# Side-chain changes in a minibinder against a DUF192 protein

The target was a DUF192 domain-containing protein from Micrococcales.

Target sequence: MGNPGDRLIVDGREVADLLVADTWARRARGMLARRPLPAAMWFVGETGVHGVGMTRSLDVALLDREGRVVATSVLRPFGMTRPRRGVVDVLEAPRGSFATWGLVPGSVLARRHGVVARVGRS

Starting minibinder: MTKKELLKILREVAKKLGVVLPSYVSYFSNSDLTMLIDYLRANKDSPEKLDFVNKAHKEGQIEWDKEAQ

Predicted complex (target, then binder):
Amino acid sequence: MGNPGDRLIVDGREVADLLVADTWARRARGMLARRPLPAAMWFVGETGVHGVGMTRSLDVALLDREGRVVATSVLRPFGMTRPRRGVVDVLEAPRGSFATWGLVPGSVLARRHGVVARVGRS
Amino acid sequence: MTKKELLKILREVAKKLGVVLPSYVSYFSNSDLTMLIDYLRANKDSPEKLDFVNKAHKEGQIEWDKEAQ
């Protein structure tokens, strides 16, 4: 049985598999920051990110408490996102993903919690 | 080490290696400053990697300035 996982919702449209991480989970899986992410990763309680040591660029969205995209940027190796007021979470995805999803500043993001199982979870 | 001391070291190392630092390094944590210092020292004899950092810093500075508007 695979992990059904969370799904990323952009303006009411389900667009990708989503991994939700808090600061501890990111630290415990720190090597993920240097590898290709899954389709999307949502970091709870982060106000920004930096690119020291990265080898490739990422799409980054800074989110307020309501899940609205305050700003987007391409986080480049050795770059940094600029602090923004009201930001409580960060979404990261492979470069180009936001264009594919139509994710722009002002988009409203949500998380659909993974189903318990598609078949036979008791 | 304090952030002020780490920034001083970073600026000295970068100057020696011909690496231009973007303004946003002042926002880095002490851990991130140390990581950048260590990266530059480890690659001091690699023109390709130092050029990559310079290009990345230039691009990052442009993006940083754009986001300030």

All structures and outcomes were computed rather than measured, with each effect judged by comparing predicted interfaces.

## Trial 1: A56V

Ala56, in the binder's fourth helix, lay against target Phe78. With valine there, the design ranked far lower, and the starting sequence remained the baseline. No reliable binding arrangement emerged, possibly because a branched side chain crowded this spot.

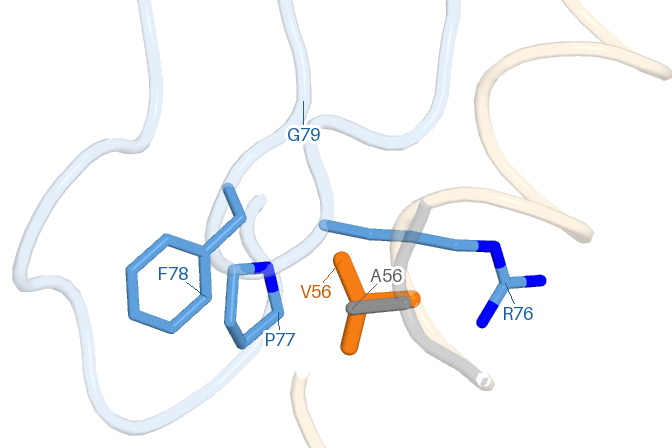
A56V overlaid on the earlier pose near target Pro77 and Phe78, with the old side chain gray, the new orange and target residues blue. In every panel, a dashed line is a polar contact in that particular model; only those that persist from model to model count as bonds in the text.

## Trial 2: D32V

Asp32, in the binder's third helix, hydrogen-bonded to target His50. Predicted affinity increased greatly, making this variant the baseline. Val32 rested against His50 without that bond, and binder Trp64 gained contact with target Met80. Partly burying a charge may have cost more than the hydrogen bond returned.

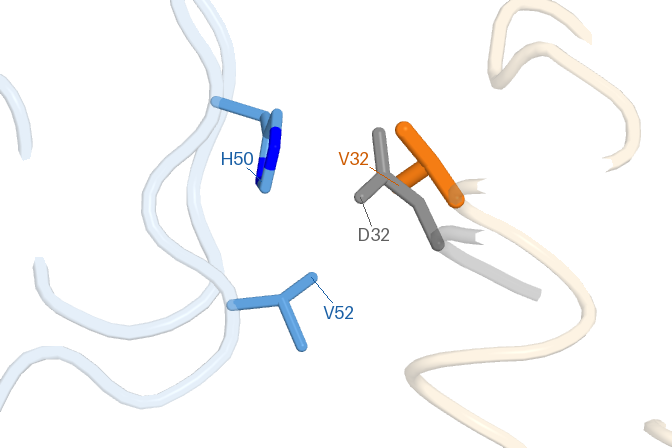
D32V beside target His50 and Val52.

## Trial 3: F28M/A56S

The binder's loop residue Phe28 touched target Val52 and Met80, while Ala56 met target Pro77 and Phe78. The modelled interaction became stronger, and both changes were kept. Met28 only grazed its partners, whereas Ser56 retained alanine's, presumably being small enough to fit. Binder Tyr39 reached target Gly53, and binder Met35 left target Val52. Neither change could be credited alone.

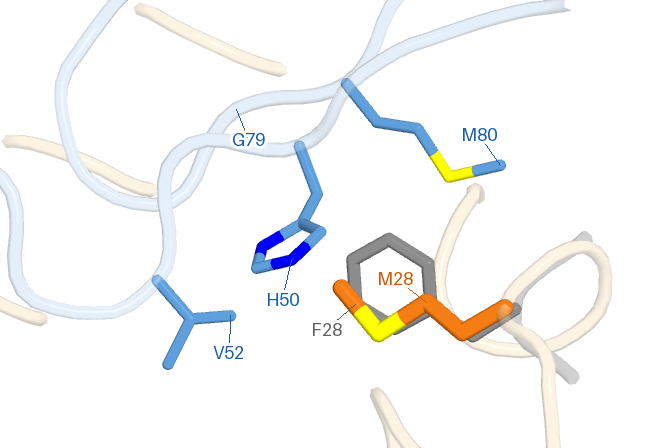
F28M near target Val52 and Met80.

## Trial 4: S31T/E67Q/A68S

Binder Ser31, in helix 3, had no stable partner. In helix 4, Glu67 hydrogen-bonded to target Ser73, Arg82 and Arg84, and Ala68 touched Arg82. The combination ranked higher and became the baseline. Gln67 lost the bond to Ser73 but kept the other contacts, Ser68 brushed Arg82, and Thr31 stayed free. These contacts did not explain the gain.

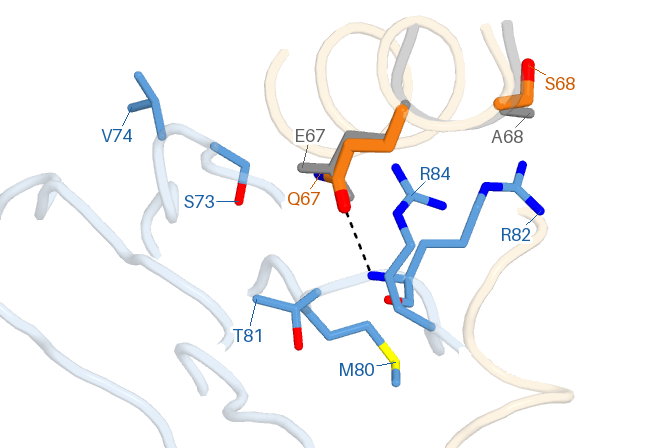
E67Q/A68S with target Ser73, Arg82 and Arg84.

## Trial 5: Y39Q/W64G

Binder Tyr39, in helix 3, contacted target Gly53 and Phe78, while Trp64, in helix 4, covered the target loop from Met80 to Pro83. Predicted affinity decreased sharply, and the pair was dropped. The binder could not be placed confidently, probably because so much aromatic surface was gone, although glycine may also have loosened the helix.

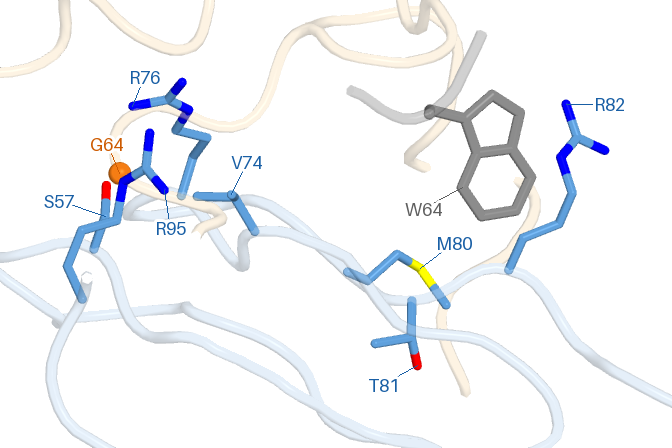
W64G overlaid on the earlier pose near target Met80, Thr81 and Arg82.

## Trial 6: F52M/Q67Y

In the binder's fourth helix, Phe52 sat against target Thr55, Pro77 and Phe78, and Gln67 hydrogen-bonded to the backbone of target Arg82. This variant ranked far below the baseline and was discarded. Its placement was uncertain; losing either the flat ring or the amide could have been responsible.

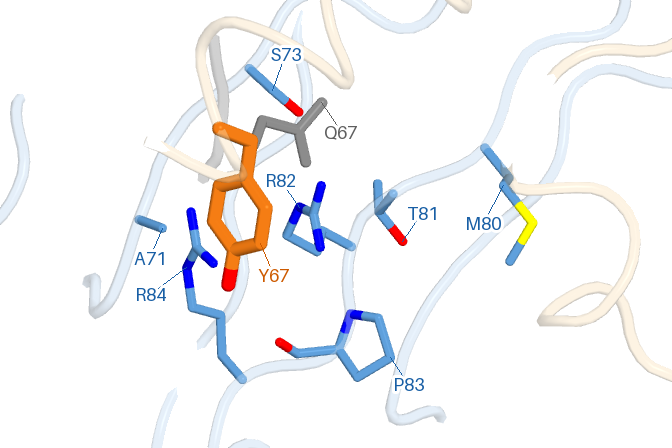
Q67Y overlaid on the earlier pose near target Ser73 and Arg82.

## Trial 7: Y24F/Y27H/G60E

In binder helix 2, Tyr24 hydrogen-bonded to the backbone of target Phe78, and Tyr27 touched target Met80 and Pro83. Gly60, in helix 4, skimmed target Arg76. The modelled interaction weakened greatly, so the baseline stood. Phe24 retained only Met80, His27 scarcely reached it, and Glu60 met target Arg76 and Gly79. The missing hydroxyl bond and reduced packing by binder Trp64 plausibly contributed.

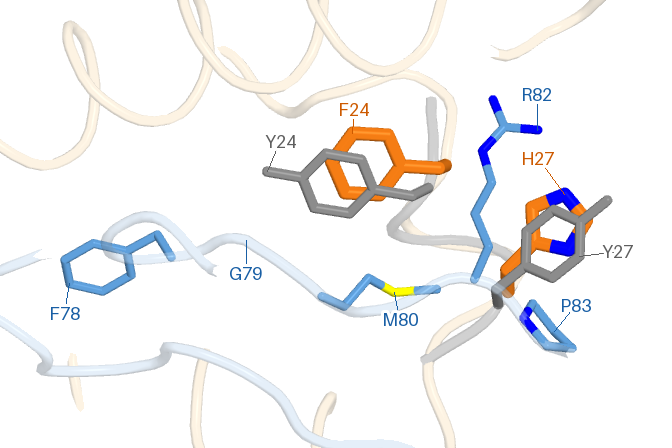
Y24F/Y27H beside target Phe78, Met80 and Pro83.

## Trial 8: M35Y/H57F/E59Y

Binder Met35, in helix 3, touched target His50; in helix 4, His57 grazed target Phe78 and Glu59 lay against target Arg76. The design ranked lower and was not kept. Tyr35 shifted to target Val52, Phe57 engaged Phe78, and Tyr59 stayed on Arg76. Binder Leu36 and Tyr39 lost target Val52 and Gly53, respectively, suggesting that added bulk displaced existing packing.

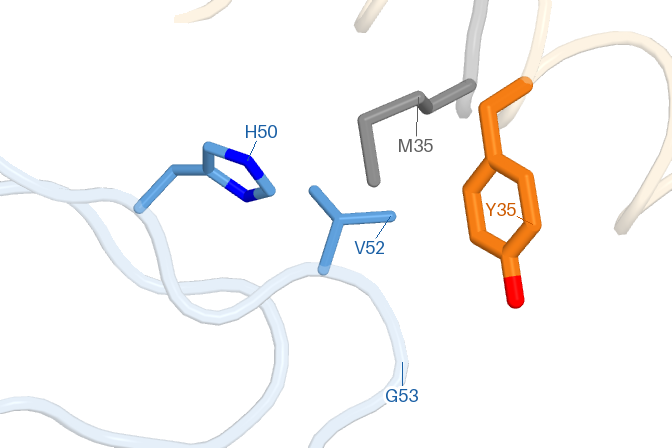
M35Y near target His50, Val52 and Gly53.

## Trial 9: V32T/F52Q

Binder Val32 rested on target His50, and Phe52 on target Thr55, Pro77 and Phe78. A large decrease in predicted affinity left the baseline unchanged. Thr32 still touched His50, but Gln52 held no lasting contact, making the lost ring the likelier cause.

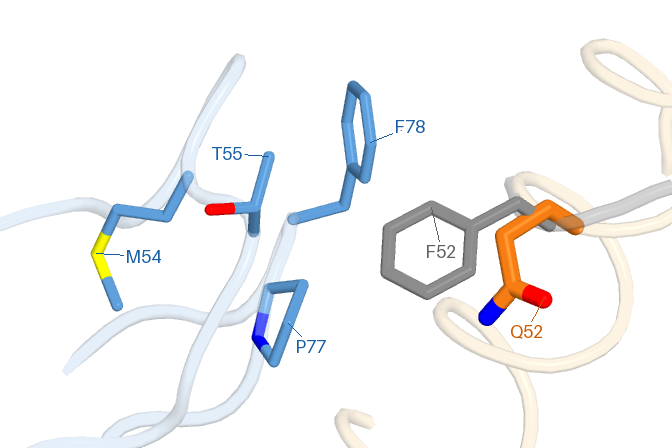
F52Q with target Thr55, Pro77 and Phe78.

## Trial 10: V32N/E63Y/S68Q

Glu63, in binder helix 4, formed a salt bridge with target Arg76, while Val32 touched target His50 and Ser68 brushed target Arg82. The variant ranked much lower and was set aside. Asn32 kept His50, Gln68 settled against Arg82, and Tyr63 hydrogen-bonded to the backbone of target Val74. Amid other contact shifts, that bond apparently could not replace the charge pair.

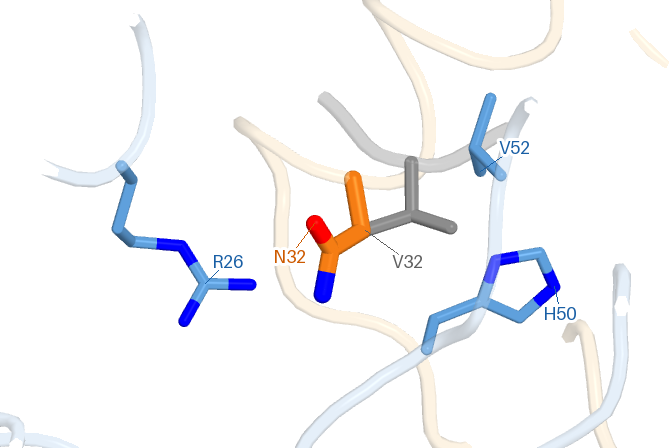
V32N near target His50 and Val52.

## Trial 11: F52R/G60N/W64Y

The binder's Phe52 and Trp64 lay on the target loop spanning Pro77 to Pro83, with Gly60 just reaching target Arg76. The modelled interaction became far weaker, and no change was retained. Asn60 bonded to the loop's backbone, but Arg52 disengaged and Tyr64 held only target Arg82. Lost nonpolar packing probably outweighed the new hydrogen bonding.

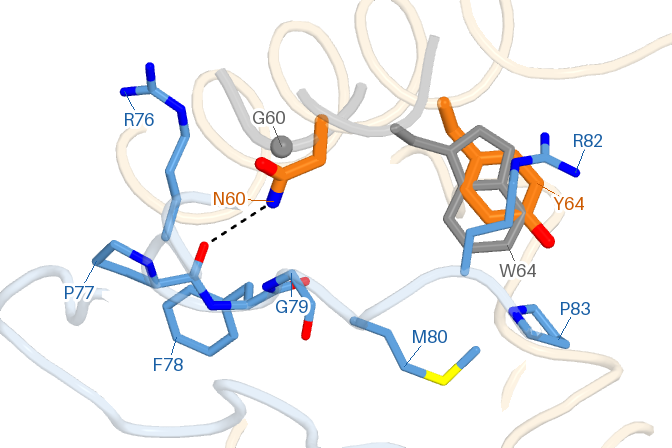
G60N/W64Y beside target Pro77, Phe78 and Arg82.

## Trial 12: E63F

Binder Glu63, the salt-bridge partner of target Arg76, was replaced alone. Predicted affinity decreased steeply, so glutamate stayed. Phe63 made only glancing contacts, while binder Glu59 lost Arg76 and Trp64 lost target Pro83. The bridge may therefore have positioned neighbouring parts of helix 4.

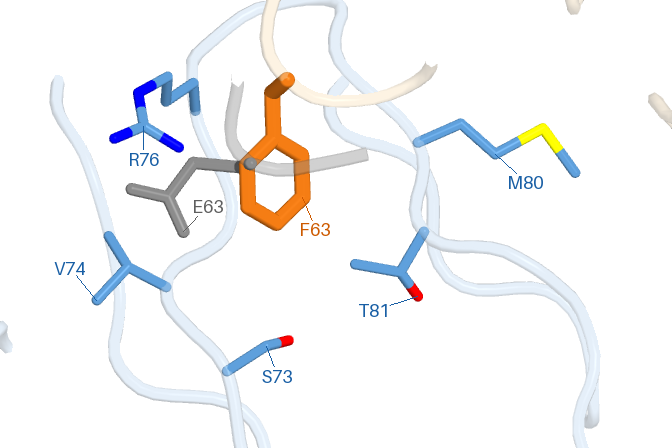
E63F among target Ser73, Val74, Arg76 and Met80.

## Trial 13: Y27F/A42K/S68A

Binder Tyr27 contacted target Met80 and Pro83, Ala42 in helix 3 had no regular partner, and Ser68 grazed target Arg82. The ranking barely moved, and the baseline was retained. Phe27 kept the same packing, Lys42 stayed free, and Ala68 remained marginal, suggesting that the hydroxyl at position 27 was dispensable.

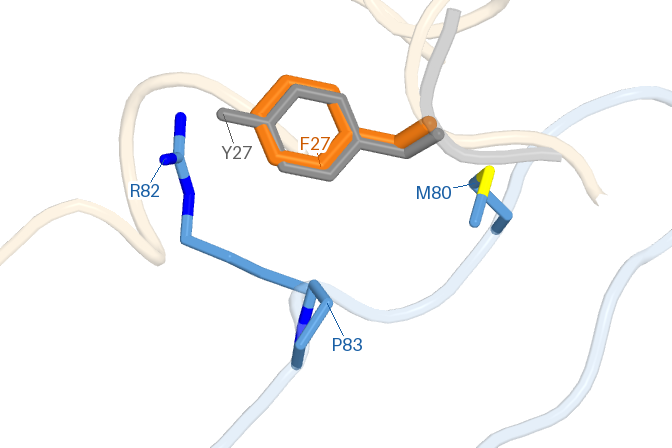
Y27F beside target Met80 and Pro83.

## Trial 14: E63K

This change reversed the charge of binder Glu63, which paired with target Arg76. The design ranked far lower and was rejected. Lys63 bonded to the backbone of target Val74, but the salt bridge vanished and binder Glu59 and Trp64 lost contacts. Since neutral phenylalanine also fared badly, losing the acid seemed a better explanation than repulsion alone.

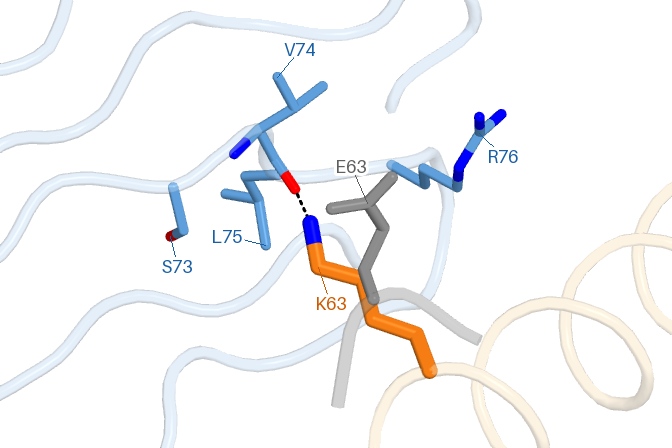
E63K near target Val74 and Arg76.

## Trial 15: K16E/T31E/V32A

Binder Lys16, in helix 1, and Thr31 lacked persistent contacts, while Val32 touched target His50. Predicted affinity was essentially unchanged, and the baseline stood. Glu16 remained free, Glu31 brushed target Arg27, and Ala32 kept His50. Valine's earlier benefit may thus have come mainly from removing aspartate.

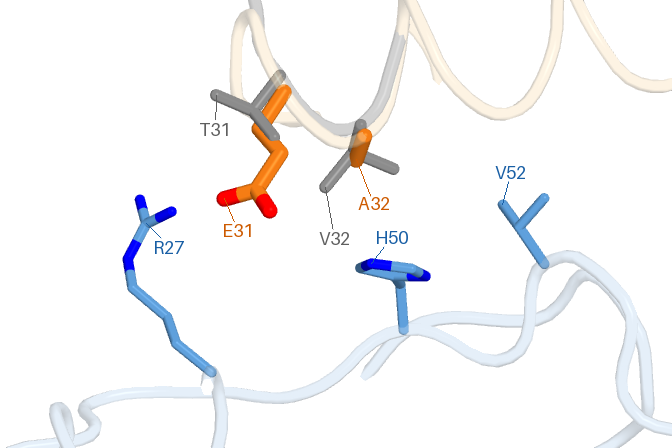
T31E/V32A with target Arg27 and His50.

## Trial 16: F52Y/V53I/W64L

In binder helix 4, Phe52 and Val53 both met target Phe78, and Trp64 spanned target Met80 to Pro83. The modelled interaction was much weaker, and the set was dropped. No dependable complex was predicted. Crowding near Phe78 or leucine's smaller surface might have been responsible.

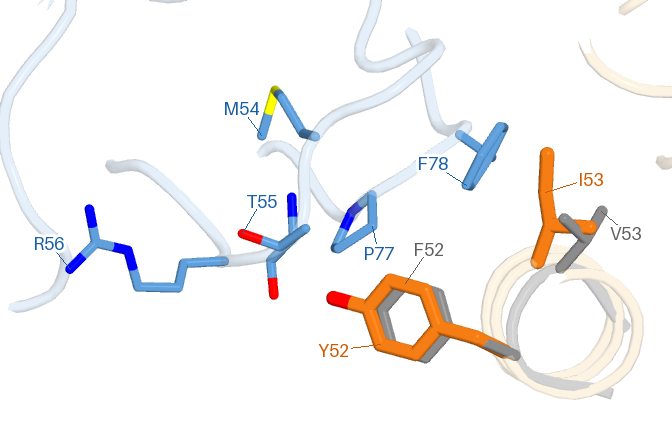
F52Y/V53I overlaid on the earlier pose near target Thr55, Pro77 and Phe78.

## Trial 17: T31S/G60A

Binder Thr31 had no settled contact, and Gly60 lightly touched target Arg76. The variant ranked about level with the baseline and was not adopted. Ser31 stayed free and Ala60 rested on Arg76, so an extra methyl group apparently fitted without adding much.

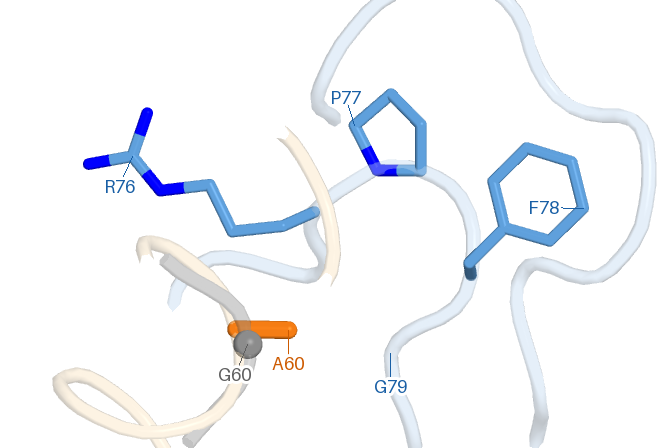
G60A beside target Arg76.

## Trial 18: E63Y/Q67S

Binder Glu63 paired with target Arg76, while Gln67 engaged target Ser73, Arg82 and Arg84. Predicted affinity decreased greatly, leaving the baseline in place. Tyr63 only skimmed the target, and Ser67 was limited to a hydrogen bond with Arg82. Losing the salt bridge probably sufficed, so serine's share remained unclear.

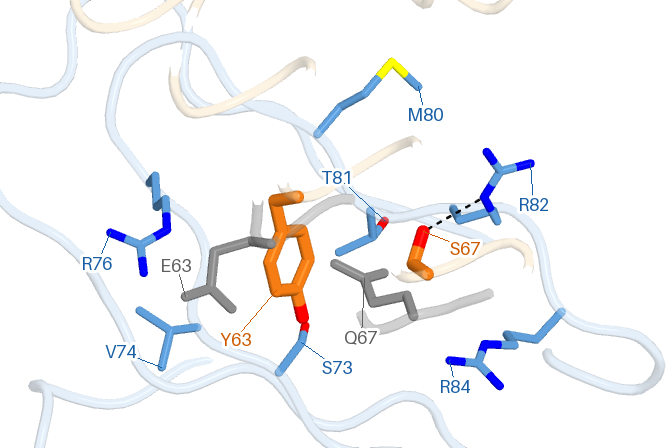
E63Y/Q67S with target Ser73, Arg76 and Arg82.

## Trial 19: V32M/Y39E/E63D

Binder Val32 touched target His50, Tyr39 met target Gly53 and Phe78, and Glu63 bridged to target Arg76. The design ranked far lower and was not carried forward. It had no trustworthy placement. Methionine's bulk, a charge beside Phe78 or aspartate's shorter reach could each have contributed.

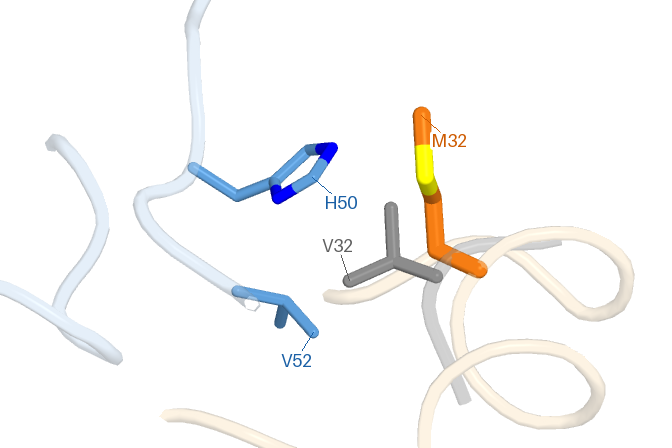
V32M overlaid on the earlier pose near target His50 and Val52.

## The design carrying F28M/S31T/D32V/A56S/E67Q/A68S

The best design was the baseline set in trial 4, which ranked far above the start and had a confidently predicted interface.

Final sequence: MTKKELLKILREVAKKLGVVLPSYVSYMSNTVLTMLIDYLRANKDSPEKLDFVNKSHKEGQIEWDKQSQ

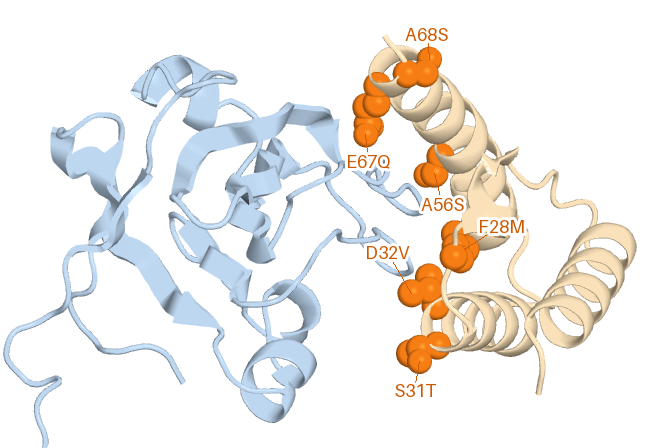
The final complex, with the target pale blue, the binder pale orange and side chains that differ from the start as orange spheres.

The predictions favored a binder that covered the target's Arg76 to Arg84 loop. The clearest preferences, from single changes, were glutamate at binder position 63 facing target Arg76, valine over aspartate at 32 beside target His50, and alanine over valine at 56 against target Phe78. In combinations, alanine also served at 32 and serine at 56.

Grouped changes suggested, less directly, keeping the binder's aromatic Tyr39 and Phe52 around target Phe78, Trp64 along target Met80 to Pro83, and tyrosine or phenylalanine at 27. They also favored binder Tyr24 and Gln67, which hydrogen-bonded to the target backbone. The predictions disfavored losing the salt bridge, crowding position 56, and trading the interface's aromatic rings for smaller or polar side chains.